# Mutating a helical minibinder against a YHS domain protein

The surface that the binder covers on its target, a YHS domain protein from Alphaproteobacteria, is built from helices and loops. It presents phenylalanine, methionine and aliphatic side chains alongside several charged ones. The binder, 64 residues long, lies against it with two helices.

Target sequence: MNPIKTLVGGLAVTVALTSTALAAGVDVNATSTGLALRGYDPVAYFTLGEPTAGSLEHTSTYEGATYRFVSAEHKAQFDASPEAFAPQYGGYCAFGTAMGFKFDGDPEVWKIVDGELFLNLSTAVQARWEEDVPGFINTADVQWETIEDKSPEELQAQ

Starting binder sequence: SEDQRIINTGFEMLKIIKAIAAELKAAGGEGGERALRKLKALNNAVVLTIFDAMLEKQRKEAAQ

Computed backbone of the complex, before any changes:
């Protein structure tokens, strides 16, 4: 029994740590390749005031996901303070987060509130969210502490 | 409750929508792309219905 336990223990630990370190967490809405925000530039919402596609030439990794930028300047701004530009709730739907779920945030359906970027699933969902933005943000901030480490599928199954 | 039945049915519809979307993406083509846009519109309507039922459930529970 001793030789098998020693071999399995060593290999299993190495594989588990490697897999965990490489996987994008469920706290960021990213594609299967780890792309955040469908490749839209998170800085452009603040500097240009509109959804803008980023470039493969200008990228950064933040919280396990890849962000693209339209320019080296936007990349530099993001790198200096990524939390200032990354969308709230990992880029999941803000209204969905308030409801305790993770739905896809649409980069074309956005709002900046008190210097923070929020996405919603659709314009109709955003219209519902806009009926009480401070209330839904406060609720989502509390919910996020509970749901951050859970997958969209886990939340729907509960 | 009626609100919970709406929520449960809505999530079942989303599972079916996700499966159909995967098949349309694999098929490709202009017809597939048009169908995917219509399916996205349906998905968004179902999610809104789920959210409205959740809000109503919350309002009823808060009134107790």
């Amino acid at each position: 029994m001793n030789p098998i336990k020693t071999l399995v223990g060593g290999l299993a630990v190495t594989v588990a740590l490697t897999s965990t370190a490489l996987a994008a967490g469920v706290d960021v809405n990213a594609t299967s390749t780890g792309l955040a925000l469908r490749g839209y530039d998170p800085v452009a919402y603040f500097t240009l005031g509109e959804p803008t596609a980023g470039s493969l030439e200008h990228t950064s990794t933040y919280e396990g996901a890849t962000y693209r930028f339209v320019s080296a300047e936007h990349k530099a701004q993001f790198d200096a303070s990524p939390e200032a530009f990354a969308p709230q709730y990992g880029g999941y739907c803000a209204f969905g987060t308030a409801m305790g779920f993770k739905f896809d945030g649409d980069p074309e359906v956005w709002k900046i509130v008190d210097g923070e970027l929020f996405l919603n699933l659709s314009t109709a969902v955003q219209a519902r969210w806009e009926e009480d933005v401070p209330g839904f943000i406060n609720t989502a901030d509390v919910q996020w502490e509970t749901i951050e480490d859970k997958s969209p599928e886990e939340l729907q199954a509960q | 409750s009626e609100d919970q039945r709406i929520i449960n049915t809505g999530f079942e519809m989303l599972k079916i929508i996700k499966a159909i979307a995967a098949e349309l993406k694999a098929a490709g083509g202009e017809g597939g792309e048009r169908a995917l846009r219509k399916l996205k519109a349906l998905n968004n309507a179902v999610v809104l219905t789920i959210f409205d039922a959740m809000l109503e459930k919350q309002r009823k529970e808060a009134a107790q």

Every structure and every effect on binding described here comes from computation, not experiment. Each variant adds one mutation to the running best, which at first is the starting binder.

1. The takeaway for F51W is that predicted binding deteriorates sharply. Binder F51, on helix 2, rests against target F95, G96, M99, F103 and V125. Tryptophan keeps these partners and reaches target C93, but binder L55 loses target F136. The larger ring probably crowds the site, and the starting binder stays the running best.

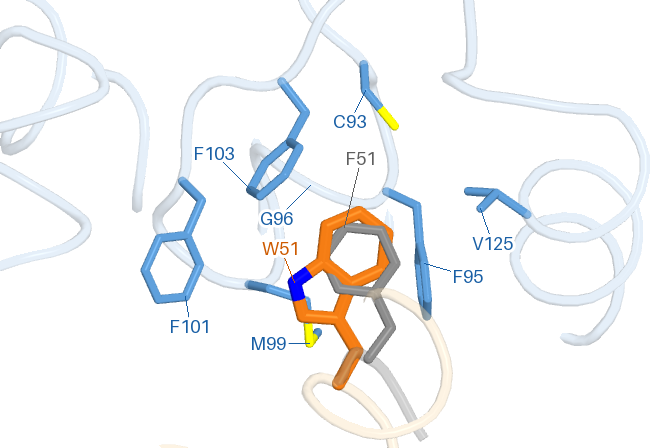
F51W, with the old side chain in gray, the new in orange, and target residues including C93, F95, M99 and F103 in blue. Only one of the repeated predictions is pictured each time, with dashes for its possible hydrogen bonds; a bond that most other predictions lack is treated as absent in the text.

2. Applied to the running best, D52S is predicted to favor binding. On binder helix 2, a salt bridge to target R128 becomes a hydrogen bond, and binder L48 loses contact with that arginine. These contacts do not readily explain the gain, though a neutral hydroxyl may cost less to withdraw from water than a carboxylate. D52S is carried forward.

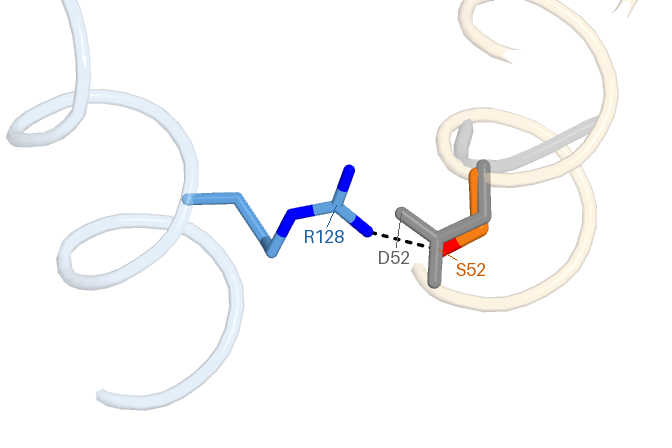
D52S beside target R128.

3. The modelled interaction between the target and the A27M variant is essentially unaffected. Neither alanine nor methionine at this helix 1 position makes lasting contact with the target, so the extra nonpolar surface presumably goes unused. The running best keeps A27.

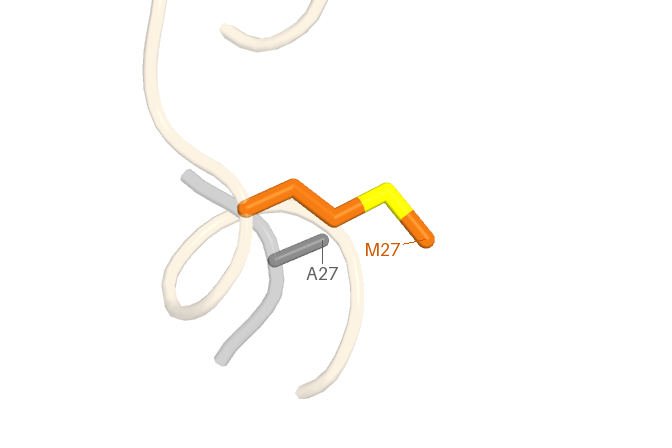
A27M, with no target residue near enough to be drawn.

4. For F51V, predicted binding deteriorates greatly. Valine retains target F95 and M99 but no longer reaches G96, F103 or V125. Elsewhere, binder L14 loses target F103, binder Q58 takes over from L55 against target M99, and binder R59 gains a salt bridge to target E131. The short, branched side chain appears to underfill the site, and the mutation is dropped.

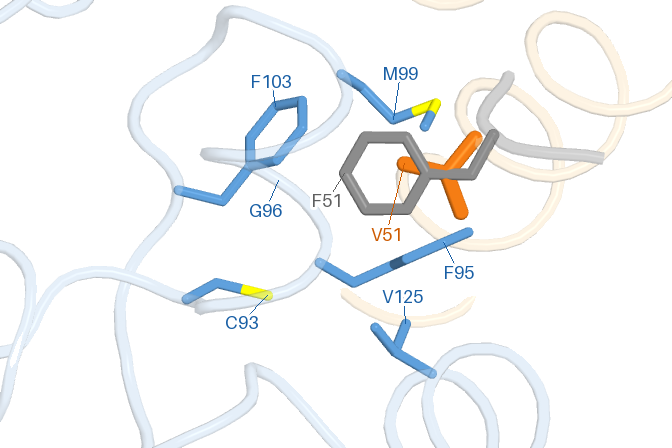
F51V among target F95, G96, M99, F103 and V125.

5. Applied to the running best, F11Y strongly disfavors computed binding. Binder F11, on helix 1, lies against target F101 and Q156, whereas the tyrosine variant cannot be placed reliably on the target. Tyrosine adds only a hydroxyl, which suggests that the site lacks either room or a hydrogen-bonding partner for it. The binder keeps F11.

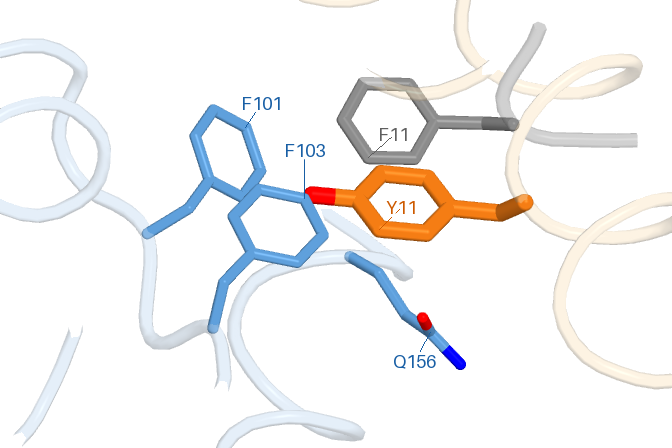
F11Y with target F101, F103 and Q156.

6. The interaction between the target and the M54K variant is predicted to benefit. Like methionine, lysine at this helix 2 position touches target M99 and F101, plausibly through its hydrocarbon stem. Binder I50 gains target F101, and binder F51 gains target C93 and F101. This closer packing may outweigh the loss of the salt bridge from binder K18 to target E153 and the contact from binder L55 to target F95. M54K joins D52S in the running best.

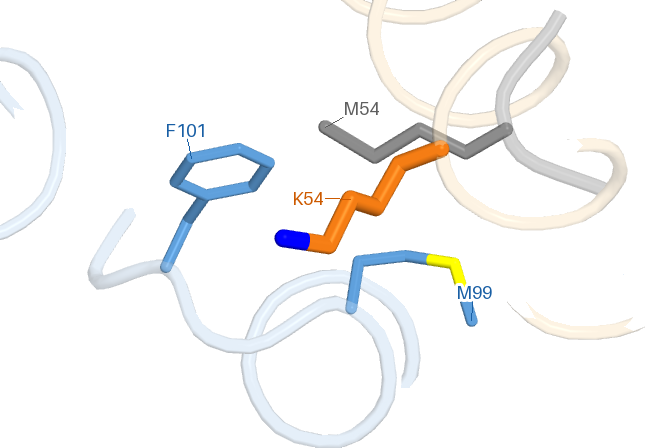
M54K next to target M99 and F101.

7. The takeaway for I50F is a large drop in predicted binding. Binder I50, on helix 2, touches target F101, but with phenylalanine there the complex has no dependable arrangement. A rigid ring may be too bulky for the space, and the binder retains I50.

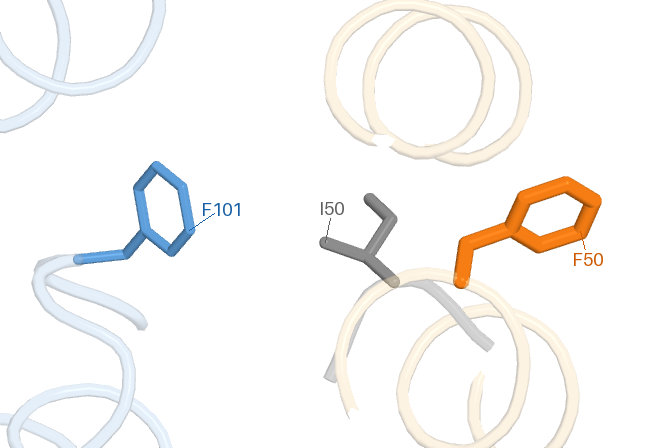
I50F beside target F101.

8. Introduced into the running best, F11K is expected to disfavor binding heavily. The binder's phenyl ring meets target F101, F103 and Q156, while the lysine variant's position on the target is uncertain. A flexible, charged chain is probably a poor substitute for a flat ring among these aromatic neighbors. The mutation is set aside.

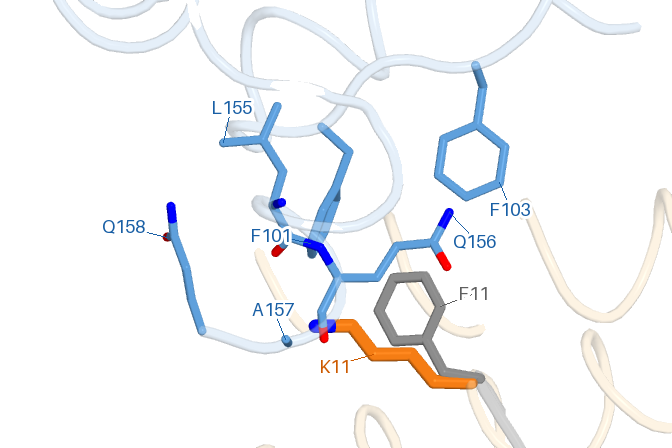
F11K laid onto the earlier design's pose, with target residues including F101, F103 and Q156.

9. The modelled interaction between the target and the F51Q variant suffers severely. Binder F51 now sits among target C93, F95, G96, M99, F101, F103 and V125, and glutamine yields no trustworthy placement. Burying an amide in so nonpolar a site would likely leave its hydrogen bonds unsatisfied. The running best is unchanged.

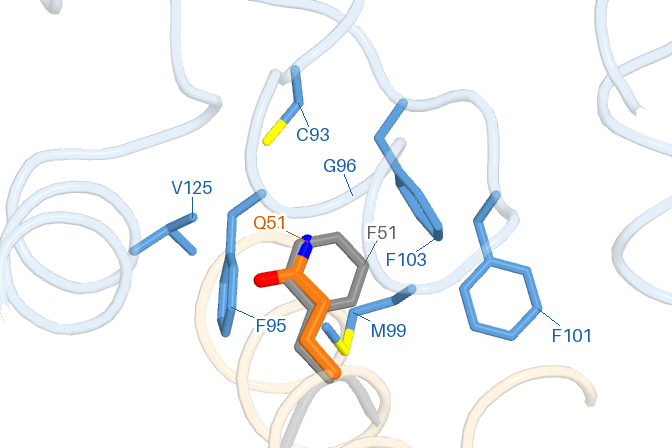
F51Q superimposed on the earlier design's pose, amid target F95, M99, F101, F103 and V125.

10. With F11L, predicted binding deteriorates steeply. Phenylalanine's contacts with target F101, F103 and Q156 give way to a complex too uncertain to interpret. Because leucine is also nonpolar, hydrophobicity alone seems insufficient here, and the ring's shape and reach probably matter. Binder F11 stays.

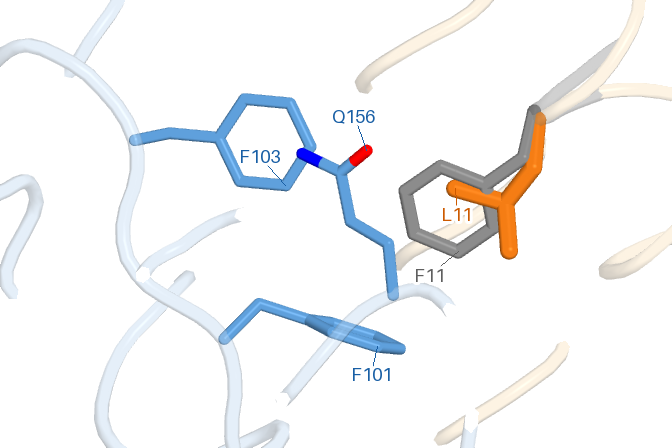
F11L placed on the earlier design's pose, near target F101, F103 and Q156.

11. Applied to the running best, F51M is predicted to be roughly binding-neutral. Methionine holds target F95, M99, F103 and V125 but gives up C93, G96 and F101. The binder shifts on the target, and its L14 parts from target F103. A flexible nonpolar chain of sufficient length can apparently stand in for the ring, but the mutation is not kept.

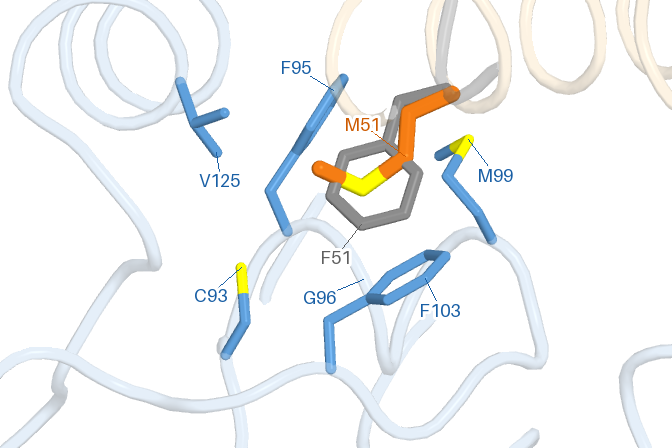
F51M, with the old binder laid onto the new pose, among target F95, M99, F103 and V125.

12. The computed interaction between the target and the F51L variant benefits. Leucine keeps target F95, G96, M99, F101, F103 and V125, losing C93. Binder I50 also loses target F101, and binder Q58 loses a hydrogen bond to the backbone of target A98. The contacts alone do not explain the gain; leucine may fit with less strain, and it suits a helix well. F51L is carried forward with D52S and M54K.

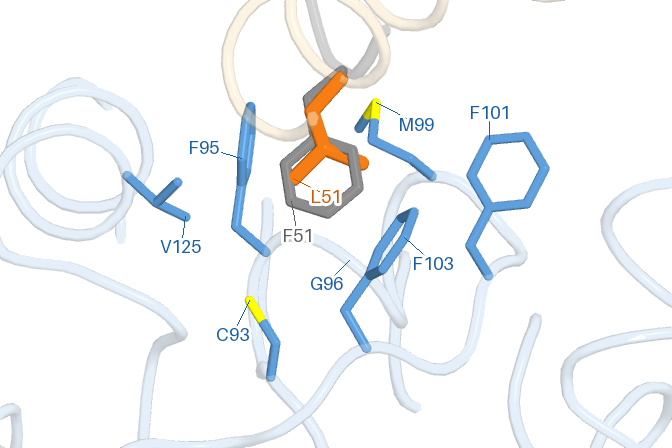
F51L surrounded by target F95, G96, M99, F101, F103 and V125.

13. The takeaway for L14F is that predicted binding holds about steady. This helix 1 position keeps target F103 and adds Q156. Binder K40 gains a salt bridge to target D106, and binder I50 meets target F103. Added contacts evidently need not bring a net advantage, and the running best keeps L14.

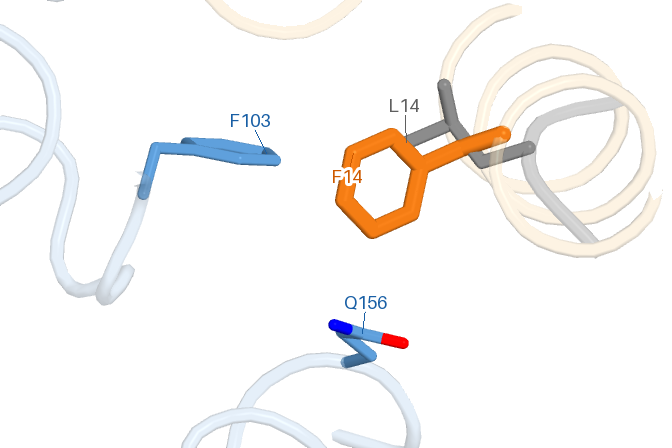
L14F with target F103 and Q156.

14. Made in the running best, V47F disfavors predicted binding. Either side chain at this helix 2 position touches target F103 and L121. With the ring, binder I50 gains target F101 and binder K40 moves away from the like-charged target R38, but binder L14 and N44 lose target F103 and L121, respectively. The added bulk may lever neighboring residues off the surface, and the binder retains V47.

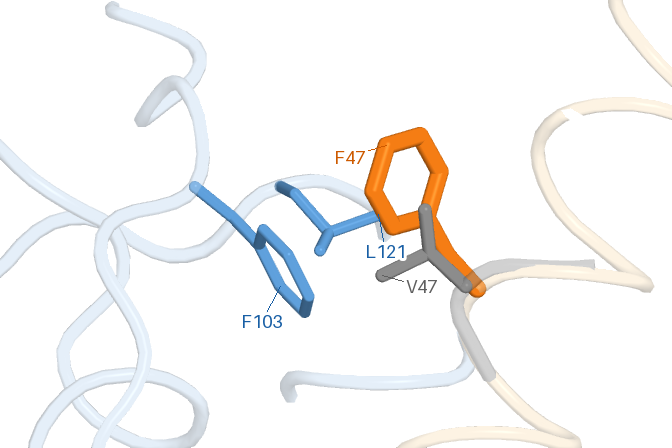
V47F alongside target F103 and L121.

15. The predicted interaction between the target and the K54R variant is largely unaffected. Arginine preserves the contacts with target M99 and F101 and adds a hydrogen bond to the M99 backbone, while binder I50 gains target F101. The new bond may merely replace one to water. The running best keeps K54.

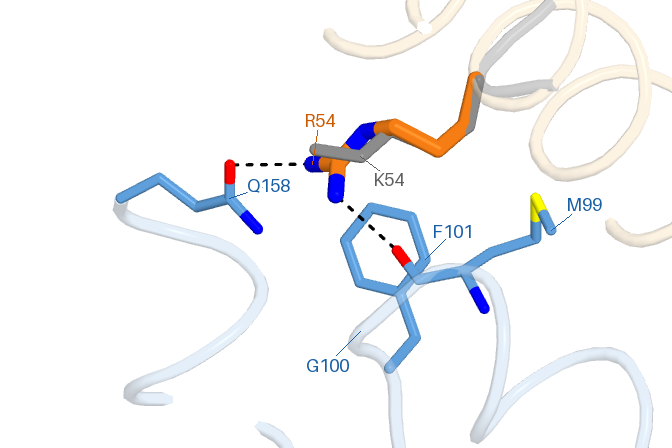
K54R near target M99, G100, F101 and Q158.

16. For L48K, expected binding deteriorates sharply. Binder L48, on helix 2, covers target A124 and V125, whereas lysine touches only A124. Binder Q58 also loses target M99, although binder I50 gains target F101. The likely cost is poorer packing together with a charge beside a nonpolar patch, and the mutation is dropped.

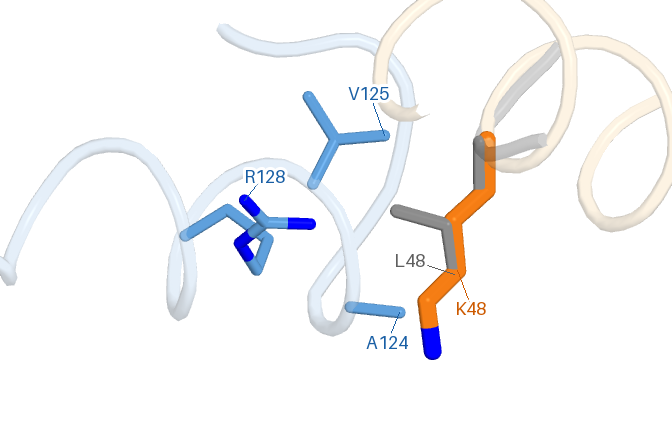
L48K with target A124, V125 and R128.

The best design overall combines F51L, D52S and M54K. It is predicted to bind far better than the starting binder, and its interface is modelled with confidence.

Final binder sequence: SEDQRIINTGFEMLKIIKAIAAELKAAGGEGGERALRKLKALNNAVVLTILSAKLEKQRKEAAQ

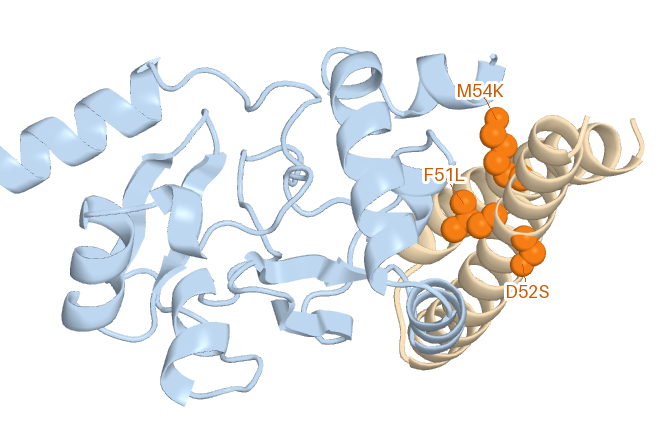
The whole final complex, with the target in pale blue, the binder in pale orange, and side chains that differ from the start as orange spheres.

The predictions favor a binder that covers this target's nonpolar surface with side chains of closely matched size. Binder position 51, facing target F95, M99, F103 and V125, does best with leucine and accepts phenylalanine or methionine; bulky tryptophan, short valine and polar glutamine are all strongly disfavored. Binder position 11, against target F101 and F103, is stricter, preferring phenylalanine by a wide margin to tyrosine, leucine or lysine. Nearby on the binder, valine is favored over phenylalanine at 47, isoleucine over phenylalanine at 50, and leucine over lysine at 48.

Around this core, the predictions favor serine over aspartate at binder position 52, opposite target R128, and a long basic side chain, lysine or arginine, at binder position 54, along target M99 and F101. They argue against putting excess bulk, charge or polarity into the core, and against choosing a mutation simply because it adds a contact.